# Fitting a nanobody to a Vibrio DNA transformation protein

A phenylalanine near the start of the target chain offers its greasy ring at one edge of a site built from strands and a helix. The target is a DNA transformation protein from Vibrio, possibly a single domain of it, and the binder is a nanobody.

Target sequence: MFGGFGLFKDKIMFALVHKEHIYFRFDDASQHTFEPEALIRFTYKKSGSITNTQYFTHESFKSNTALVLEHAQNALIRAEQRKQSSRVSFNEQRIKDLPNMTYNMEIMLKKSGVDSVTALKRLGALQSFVRLKKQFPEIGDKAVLSIQGAISGRHSAVLAKSERSKLLRLVKAI

Starting nanobody: QVQLVESGGGLVQPGRSLRLSCAASGYTGDIIIEAWYRQAPGKQRELVASILGGVYPNYADSVKGRFTISRDNGKNTVYLQMNSLKPEDTAVYYCNVLGKNYWGQGTQVTVSS

The predicted pose of the binder on its target:
């Protein structure tokens, strides 16, 4: 089923398409002029609970092509700014503060020799997961998707289907 | 440094088709957002179509169902297939690479009986 996919610039997602609706990332109200109740948030189910994203659509996106283009332009600019800010602040950022990451995951990664955001990004998702699995054999294969999302600043649910499938295949071959 | 070259315009009768091309050169990064605009004499430039990420197209209501925007990733070229042309489609057509504020010289499309 064609359920959805992300739109990317250099692996940074700036928009999401789901069931033919375009969703843009809004981190605060200054980034748009819509009434809060008129925005429709993209959500998905994770471990039996609903996870809210910062991706939103609006009824006008169906018929107002100029407005869609304006928001796409601004979302792309904001995505590039987020990428640059991440680079500038890498020394102060902890693994637990990345998307999909928790305090417990940070501890487990550190015990596995992945002790910084820099190390996590250098190793990549597969090699970080290999180290994690060696130390914690009970960890599920889907953790590789969480790590890939964390490295690229995305929720794991919005990873491209081909990227998800490739990573899961590689992990199962361990 | 970025150059945009539109081509494919011409004089055609109503009901006929044209395919416009926009070739981008001098750009070293990915081109993510492309659009076609048009400007008729005495009117403001208006958005005709856009394509986001090479896969998500949007169309103005006046051309929906008749025009198709597409991208050839291998040639760094965006196309506008214009079918069932009407006299109201007469304009200079411009492509634009969004995220970069560059415009070409445009290509004239004239639809006349």
């Amino acid at each position: 089923m064609f359920g959805g996919f992300g739109l990317f610039k250099d692996k940074i997602m700036f928009a999401l398409v789901h069931k033919e609706h375009i969703y843009f990332r809004f981190d605060d109200a200054s980034q748009h002029t819509f009434e809060p109740e008129a925005l429709i948030r993209f959500t998905y189910k994770k471990s039996g609970s609903i996870t809210n994203t910062q991706y939103f659509t609006h009824e006008s996106f169906k018929s107002n092509t100029a407005l869609v283009l304006e928001h796409a332009q601004n979302a792309l600019i904001r995505a590039e700014q987020r990428k640059q800010s991440s680079r500038v602040s890498f020394n102060e950022q902890r693994i637990k503060d990345l998307p999909n990451m928790t305090y417990n995951m940070e501890i487990m990664l550190k015990k596995s020799g992945v002790d910084s955001v820099t190390a996590l990004k250098r190793l990549g998702a597969l090699q970080s997961f290999v180290r994690l699995k060696k130390q914690f054999p009970e960890i599920g294969d889907k953790a590789v998707l969480s790590i890939q999302g964390a490295i690229s600043g995305r929720h794991s649910a919005v990873l491209a289907k081909s990227e998800r499938s490739k990573l899961l295949r590689l992990v199962k071959a361990i | 440094q970025v150059q945009l070259v539109e081509s494919g315009g011409g004089l055609v009768q109503p009901g006929r088709s044209l395919r416009l091309s926009c070739a981008a050169s001098g750009y070293t990064g990915d081109i993510i957002i492309e659009a076609w605009y048009r400007q008729a004499p005495g009117k403001q430039r208006e958005l005709v179509a856009s394509i986001l990420g090479g896969v998500y197209p949007n169309y103005a209501d006046s051309v929906k169902g008749r025009f198709t925007i597409s991208r050839d990733n291998g040639k760094n070229t965006v196309y506008l297939q214009m079918n069932s042309l009407k006299p109201e489609d007469t304009a200079v057509y411009y492509c634009n690479v969004l995220g970069k504020n560059y415009w070409g010289q445009g290509t004239q499309v004239t639809v006349s009986s």

All structures and binding outcomes here are computed, not measured. Numbering runs sequentially along each chain, without an antibody scheme. Every mutation is made in the binder, on the best design so far, called the parent.

## Y59F

Problem: The binder's Tyr59, in CDR2, only grazes the target's Thr65. What does removing its hydroxyl do?

Solution: Predicted binding is about the same, and the parent stays. Phe59 grazes Thr65 too, so the hydroxyl probably contributes little.

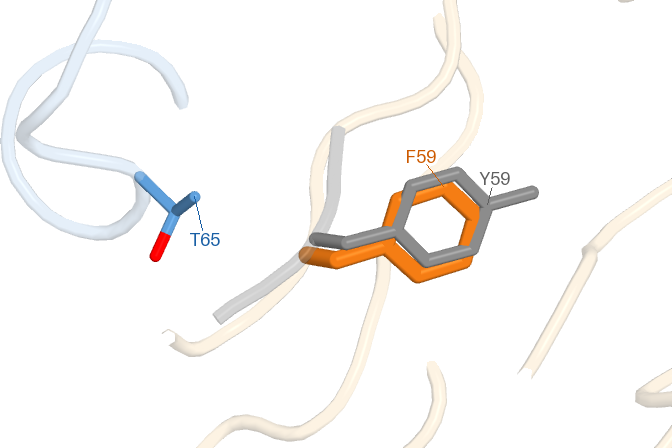
Y59F beside the target's Thr65, with the old side chain gray, the new one orange and target residues blue. Here and below, any dashes link polar atoms that lie close in one sampled model; the discussion ignores those that don't recur across predictions.

## Y56F and N58L

Problem: In CDR2, Tyr56 rests on the target's Val17 and Ile22 and hydrogen-bonds to the backbone of Glu20. The binder's Asn58 meets Thr65 and Val68 on the target helix. What if both become nonpolar?

Solution: The pair is predicted to boost binding, and this design becomes the parent. Phe56 keeps Val17 and Ile22 without the hydrogen bond, Leu58 adds the target's Leu69, and the binder's Tyr59 backbone now bonds to Thr65. Leucine plausibly suits this greasy helix face, though neither mutation is tested alone.

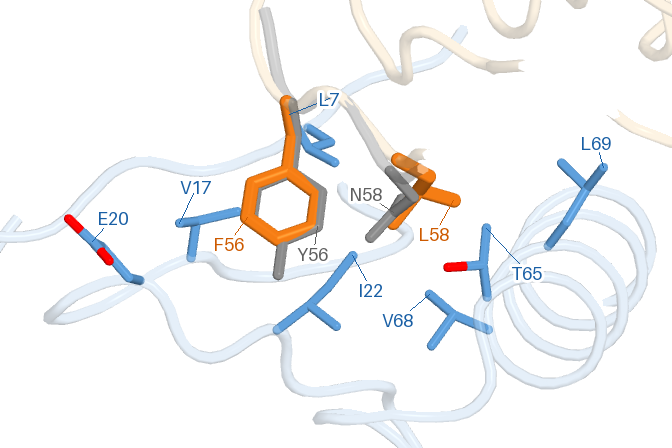
Y56F and N58L among the target's Val17, Ile22, Thr65, Val68 and Leu69.

## I33N

Problem: Ile33, in CDR1, lies against Ala72 and Gln73 of the target helix. How does a polar residue of similar size fare?

Solution: I33N is predicted to diminish binding sharply and is dropped. Asn33 merely brushes the target's Phe14 and Leu76. The binder's Phe56 gains Leu7, but its Ile32 loses Leu76 and its Leu47 loses Thr65. An amide probably cannot replace isoleucine's close nonpolar fit.

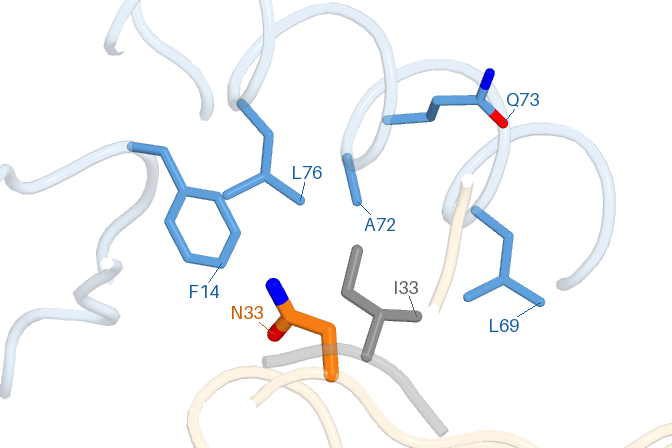
I33N near the target's Phe14, Ala72, Gln73 and Leu76.

## V55F

Problem: Val55, in CDR2, touches the target's Phe5, the ring at the site's edge. What happens with a second ring there?

Solution: A boost in binding is predicted, and V55F is carried forward. Phe55 spans the target's Phe5, Leu7 and Val17, likely covering nonpolar strand surface beyond valine's reach. The binder's Asp30 also moves away from the like-charged target Asp10 in this model.

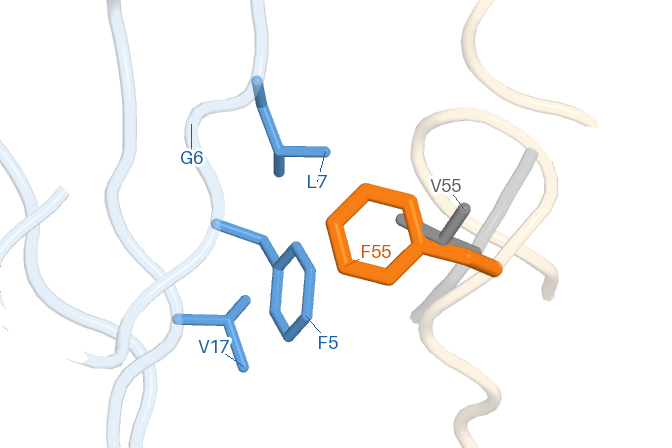
V55F with the target's Phe5, Gly6, Leu7 and Val17.

## I33V and L52V

Problem: The binder's Ile33 contacts the target's Ala72, Gln73 and Leu76, while Leu52 in CDR2 bridges Leu7 and Ala72. What if both shrink to valine?

Solution: Together they are predicted to diminish binding greatly, so the parent stands. No reliable pose emerges. Shorter side chains may leave gaps, but the blame cannot be divided.

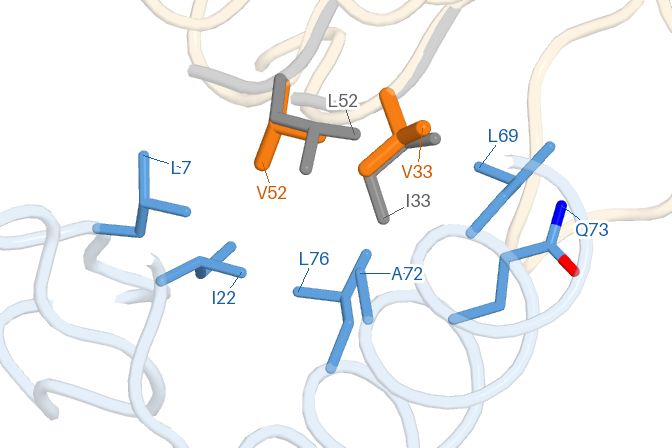
I33V and L52V, laid onto the parent's pose, near the target's Leu7, Ala72, Gln73 and Leu76.

## D30W and F56M

Problem: Asp30, in CDR1, hardly reaches the target's Lys9, and the binder's Phe56 sits on Val17, Glu20 and Ile22. What follows from adding a ring at 30 and removing one at 56?

Solution: Predicted binding is steeply diminished, and both are discarded. The binder cannot be placed with confidence. Tryptophan may be too bulky or methionine too flexible, but no contacts settle it.

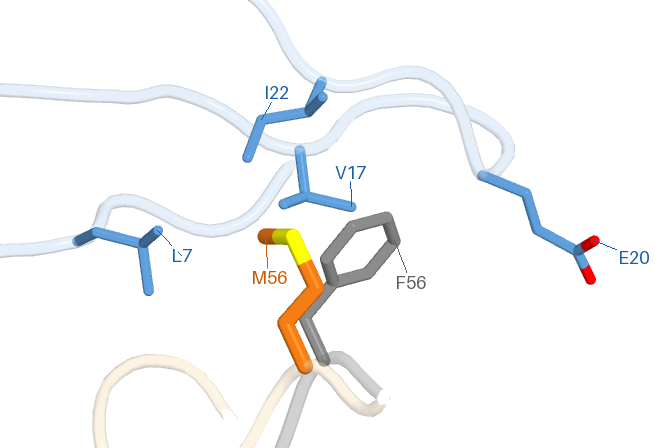
F56M, laid onto the parent's pose, beside the target's Val17, Glu20 and Ile22.

## G53V

Problem: Gly53, in CDR2, makes glancing contact with the target's Leu7. What does a small branched side chain do here?

Solution: G53V is predicted to diminish binding severely and is left behind. No dependable pose results. There may be no room for a side chain, or the loop may need a bend that glycine makes easily.

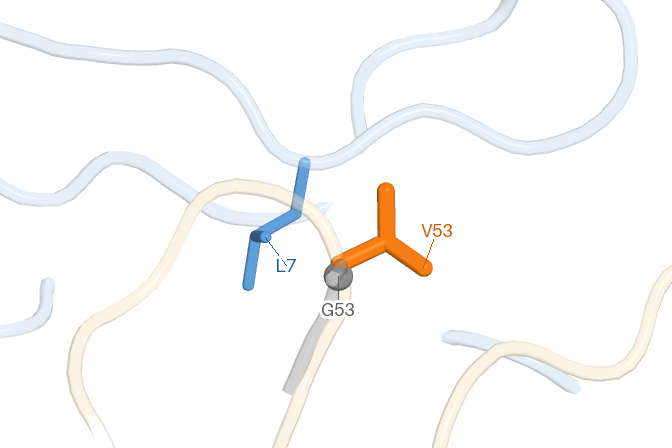
G53V, laid onto the parent's pose, next to the target's Leu7.

## G53L

Problem: Leucine branches farther from the backbone than valine. How does it fare in place of the binder's Gly53, which skims the target's Leu7?

Solution: Again binding is predicted to be much diminished, with no trustworthy pose, and glycine stays. Two different shapes giving one result suggests that space or backbone geometry is the limit.

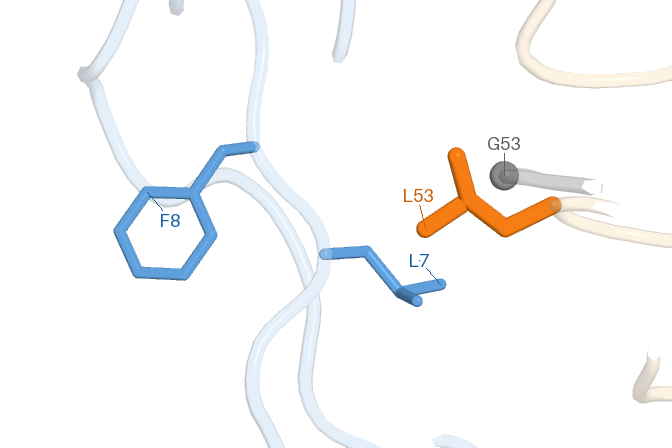
G53L near the target's Leu7 and Phe8.

## I32Y and L52M

Problem: Ile32, in CDR1, leans on the target's Lys9 and Phe14, and the binder's Leu52 on Leu7 and Ala72. What do tyrosine and methionine make of these spots?

Solution: This design is predicted to diminish binding heavily and is set aside. Tyr32 finds no stable contact, and Met52 trades the target's Ala72 for Ile22. The binder's Leu98 gains Leu69, but its Ile33 loses Ala72, Gln73 and Leu76. CDR1 appears dislodged, through either mutation or both.

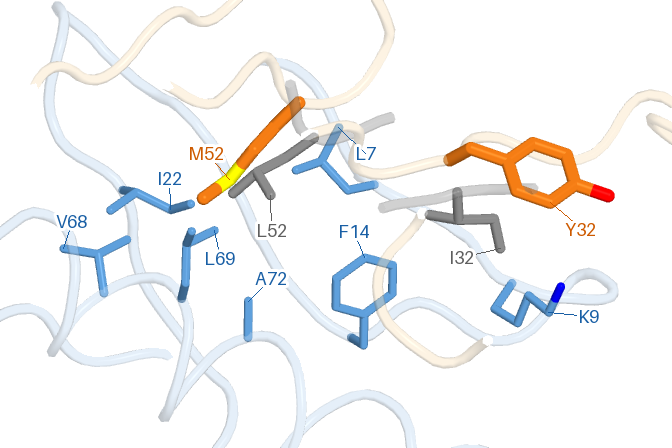
I32Y and L52M among the target's Leu7, Lys9, Phe14, Ile22 and Ala72.

## L98N

Problem: Leu98, in CDR3, sits against the target's Leu76. What comes of swapping it for polar asparagine?

Solution: L98N is predicted to boost binding and joins the parent. Asn98 still meets Leu76, and the binder's Lys100 forms a salt bridge with the target's Glu80. The binder's Phe55 adds Gly6, while its Leu52 loses Ala72. The benefit may be indirect, with CDR3 settling so that the charges pair.

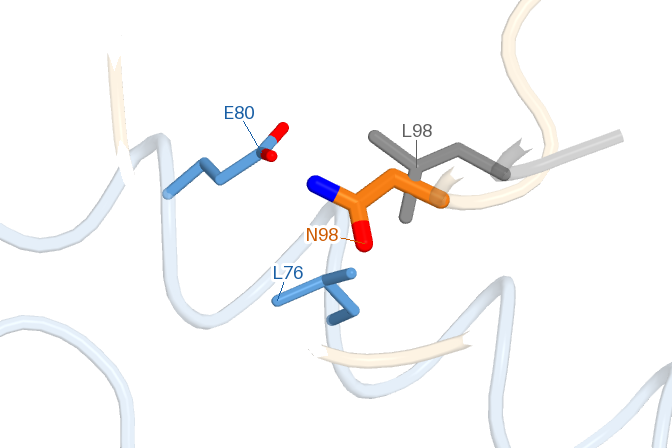
L98N beside the target's Leu76 and Glu80.

## L52E and L58N

Problem: The binder's Leu52 touches the target's Leu7, and its Leu58 covers Thr65, Val68 and Leu69. What if the first takes a charge and the second returns to asparagine?

Solution: Greatly diminished binding is predicted, with no convincing pose, so both leucines stay. Burying a carboxylate among nonpolar residues is probably costly, and Asn58 may add to the loss.

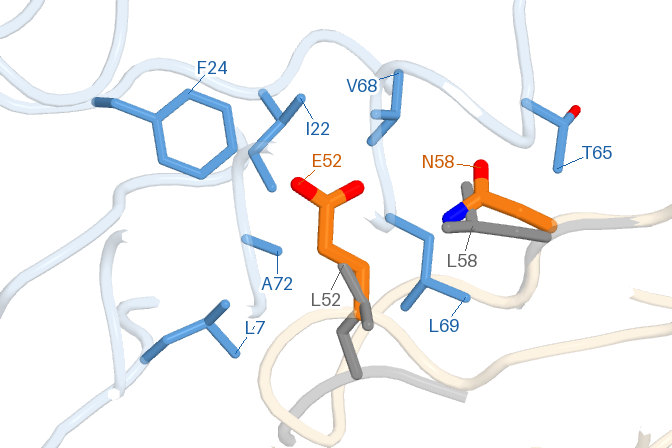
L52E and L58N, laid onto the parent's pose, near the target's Leu7, Thr65, Val68 and Leu69.

## L52M and L58W

Problem: Take the same two binder leucines, one on the target's Leu7 and one on Thr65, Val68 and Leu69. How do longer and larger nonpolar residues compare?

Solution: They are predicted to diminish binding and are not kept. Met52 adds the target's Val68, Leu69 and Ala72, while Trp58 exchanges Leu69 for Ile22. Binder residues 30, 33 and 56 also gain contacts, but Phe55 loses the target's Gly6, Leu7 and Val17. The added bulk may push that ring off its patch.

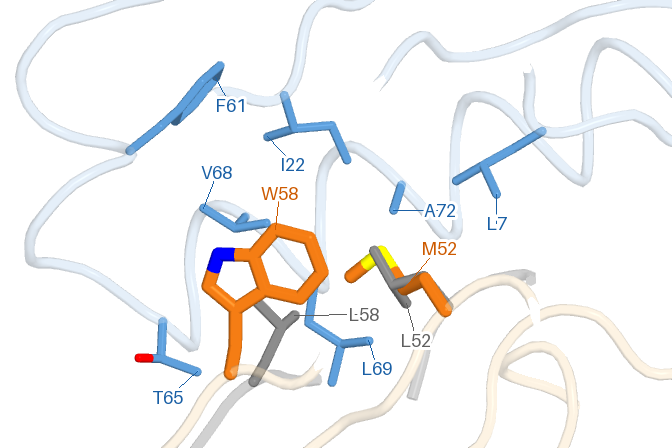
L52M and L58W among the target's Leu7, Ile22, Val68, Leu69 and Ala72.

## I32F and A35R

Problem: In CDR1, Ile32 contacts the target's Lys9, Phe14 and Leu76, and Ala35 just brushes Leu69. What happens when both grow?

Solution: The pair is predicted to diminish binding drastically and is abandoned. No credible pose is found. A ring may not fit at 32, as the Tyr32 design also hints, or arginine may crowd the nonpolar Leu69.

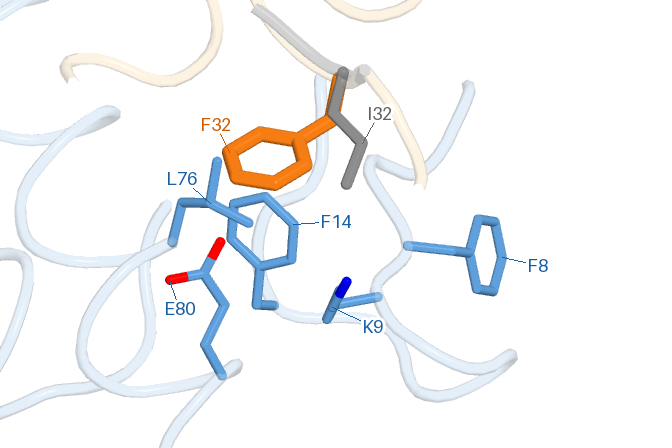
I32F, laid onto the parent's pose, near the target's Lys9, Phe14 and Leu76.

## I33Y

Problem: The binder's Ile33 nestles against the target's Ala72, Gln73 and Leu76. What does a ring bearing a hydroxyl do there?

Solution: Binding is predicted to diminish by a wide margin, and isoleucine stays. Tyr33 contacts the target's Leu69 and hydrogen-bonds to Gln73, but gives up Ala72 and Leu76. Despite further new hydrogen bonds, the binder's Phe55, Leu58 and Asn98 each lose a contact. As with asparagine, the snug fit over Ala72 is gone, and polar bonds apparently cannot compensate.

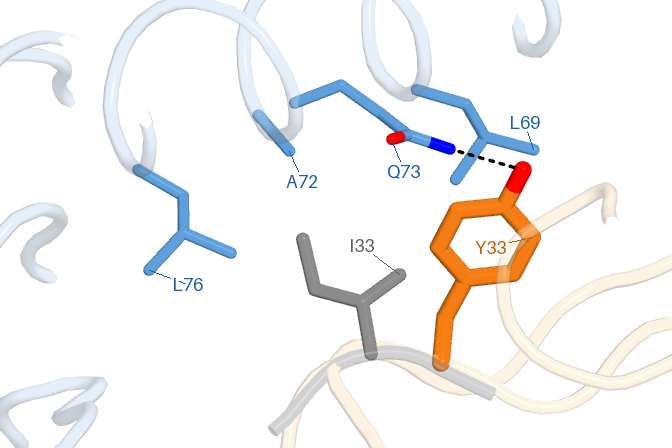
I33Y with the target's Leu69, Ala72, Gln73 and Leu76.

## S50T and Y59R

Problem: In CDR2, Ser50 touches the target's Leu69, and Tyr59 bonds to Thr65 through its backbone. What do an extra methyl and a positive charge change?

Solution: Predicted binding holds about level, and the parent is retained. Both contacts persist. The binder's Leu52 regains the target's Ala72, while its Ile32 loses Leu76 and its Leu58 loses Leu69. A backbone bond needs no particular side chain, which may explain the tolerance at 59.

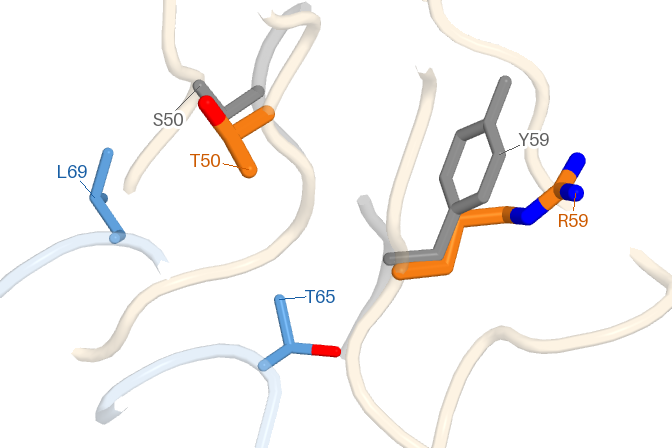
S50T and Y59R beside the target's Thr65 and Leu69.

## What the target wants

The best design carries V55F, Y56F, N58L and L98N. It is predicted to boost binding greatly over the start, with a confidently modelled interface.

Final nanobody: QVQLVESGGGLVQPGRSLRLSCAASGYTGDIIIEAWYRQAPGKQRELVASILGGFFPLYADSVKGRFTISRDNGKNTVYLQMNSLKPEDTAVYYCNVNGKNYWGQGTQVTVSS

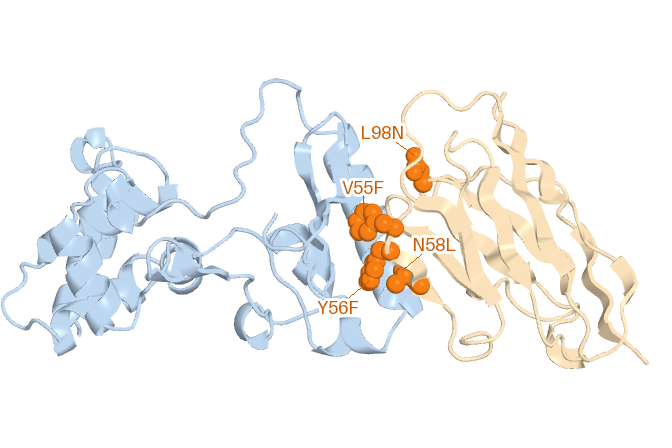
The final complex, with the target pale blue, the binder pale orange and side chains that differ from the start as orange spheres.

On the target's strands, the predictions favor nonpolar cover from the binder: Phe55 over Phe5, Leu7 and Val17, Phe56 over Val17 and Ile22, Leu52 on Leu7, and Ile32 on Lys9 and Phe14. On the helix they favor medium aliphatic side chains, with Ile33 on Ala72, Gln73 and Leu76, and both Leu58 and the framework's Leu47 on Thr65 and Leu69. Farther along, they favor the binder's Asn98, with its Lys100 paired to the target's Glu80. Binder position 59 tolerates varied side chains, while Asp30 still lies near the like-charged target Asp10.

The predictions argue against replacing the binder's Gly53 or Ile33. With less certainty, since these mutations come only in pairs, they also disfavor rings at 32, substitutes for Leu52, arginine at 35 and tryptophan at 58.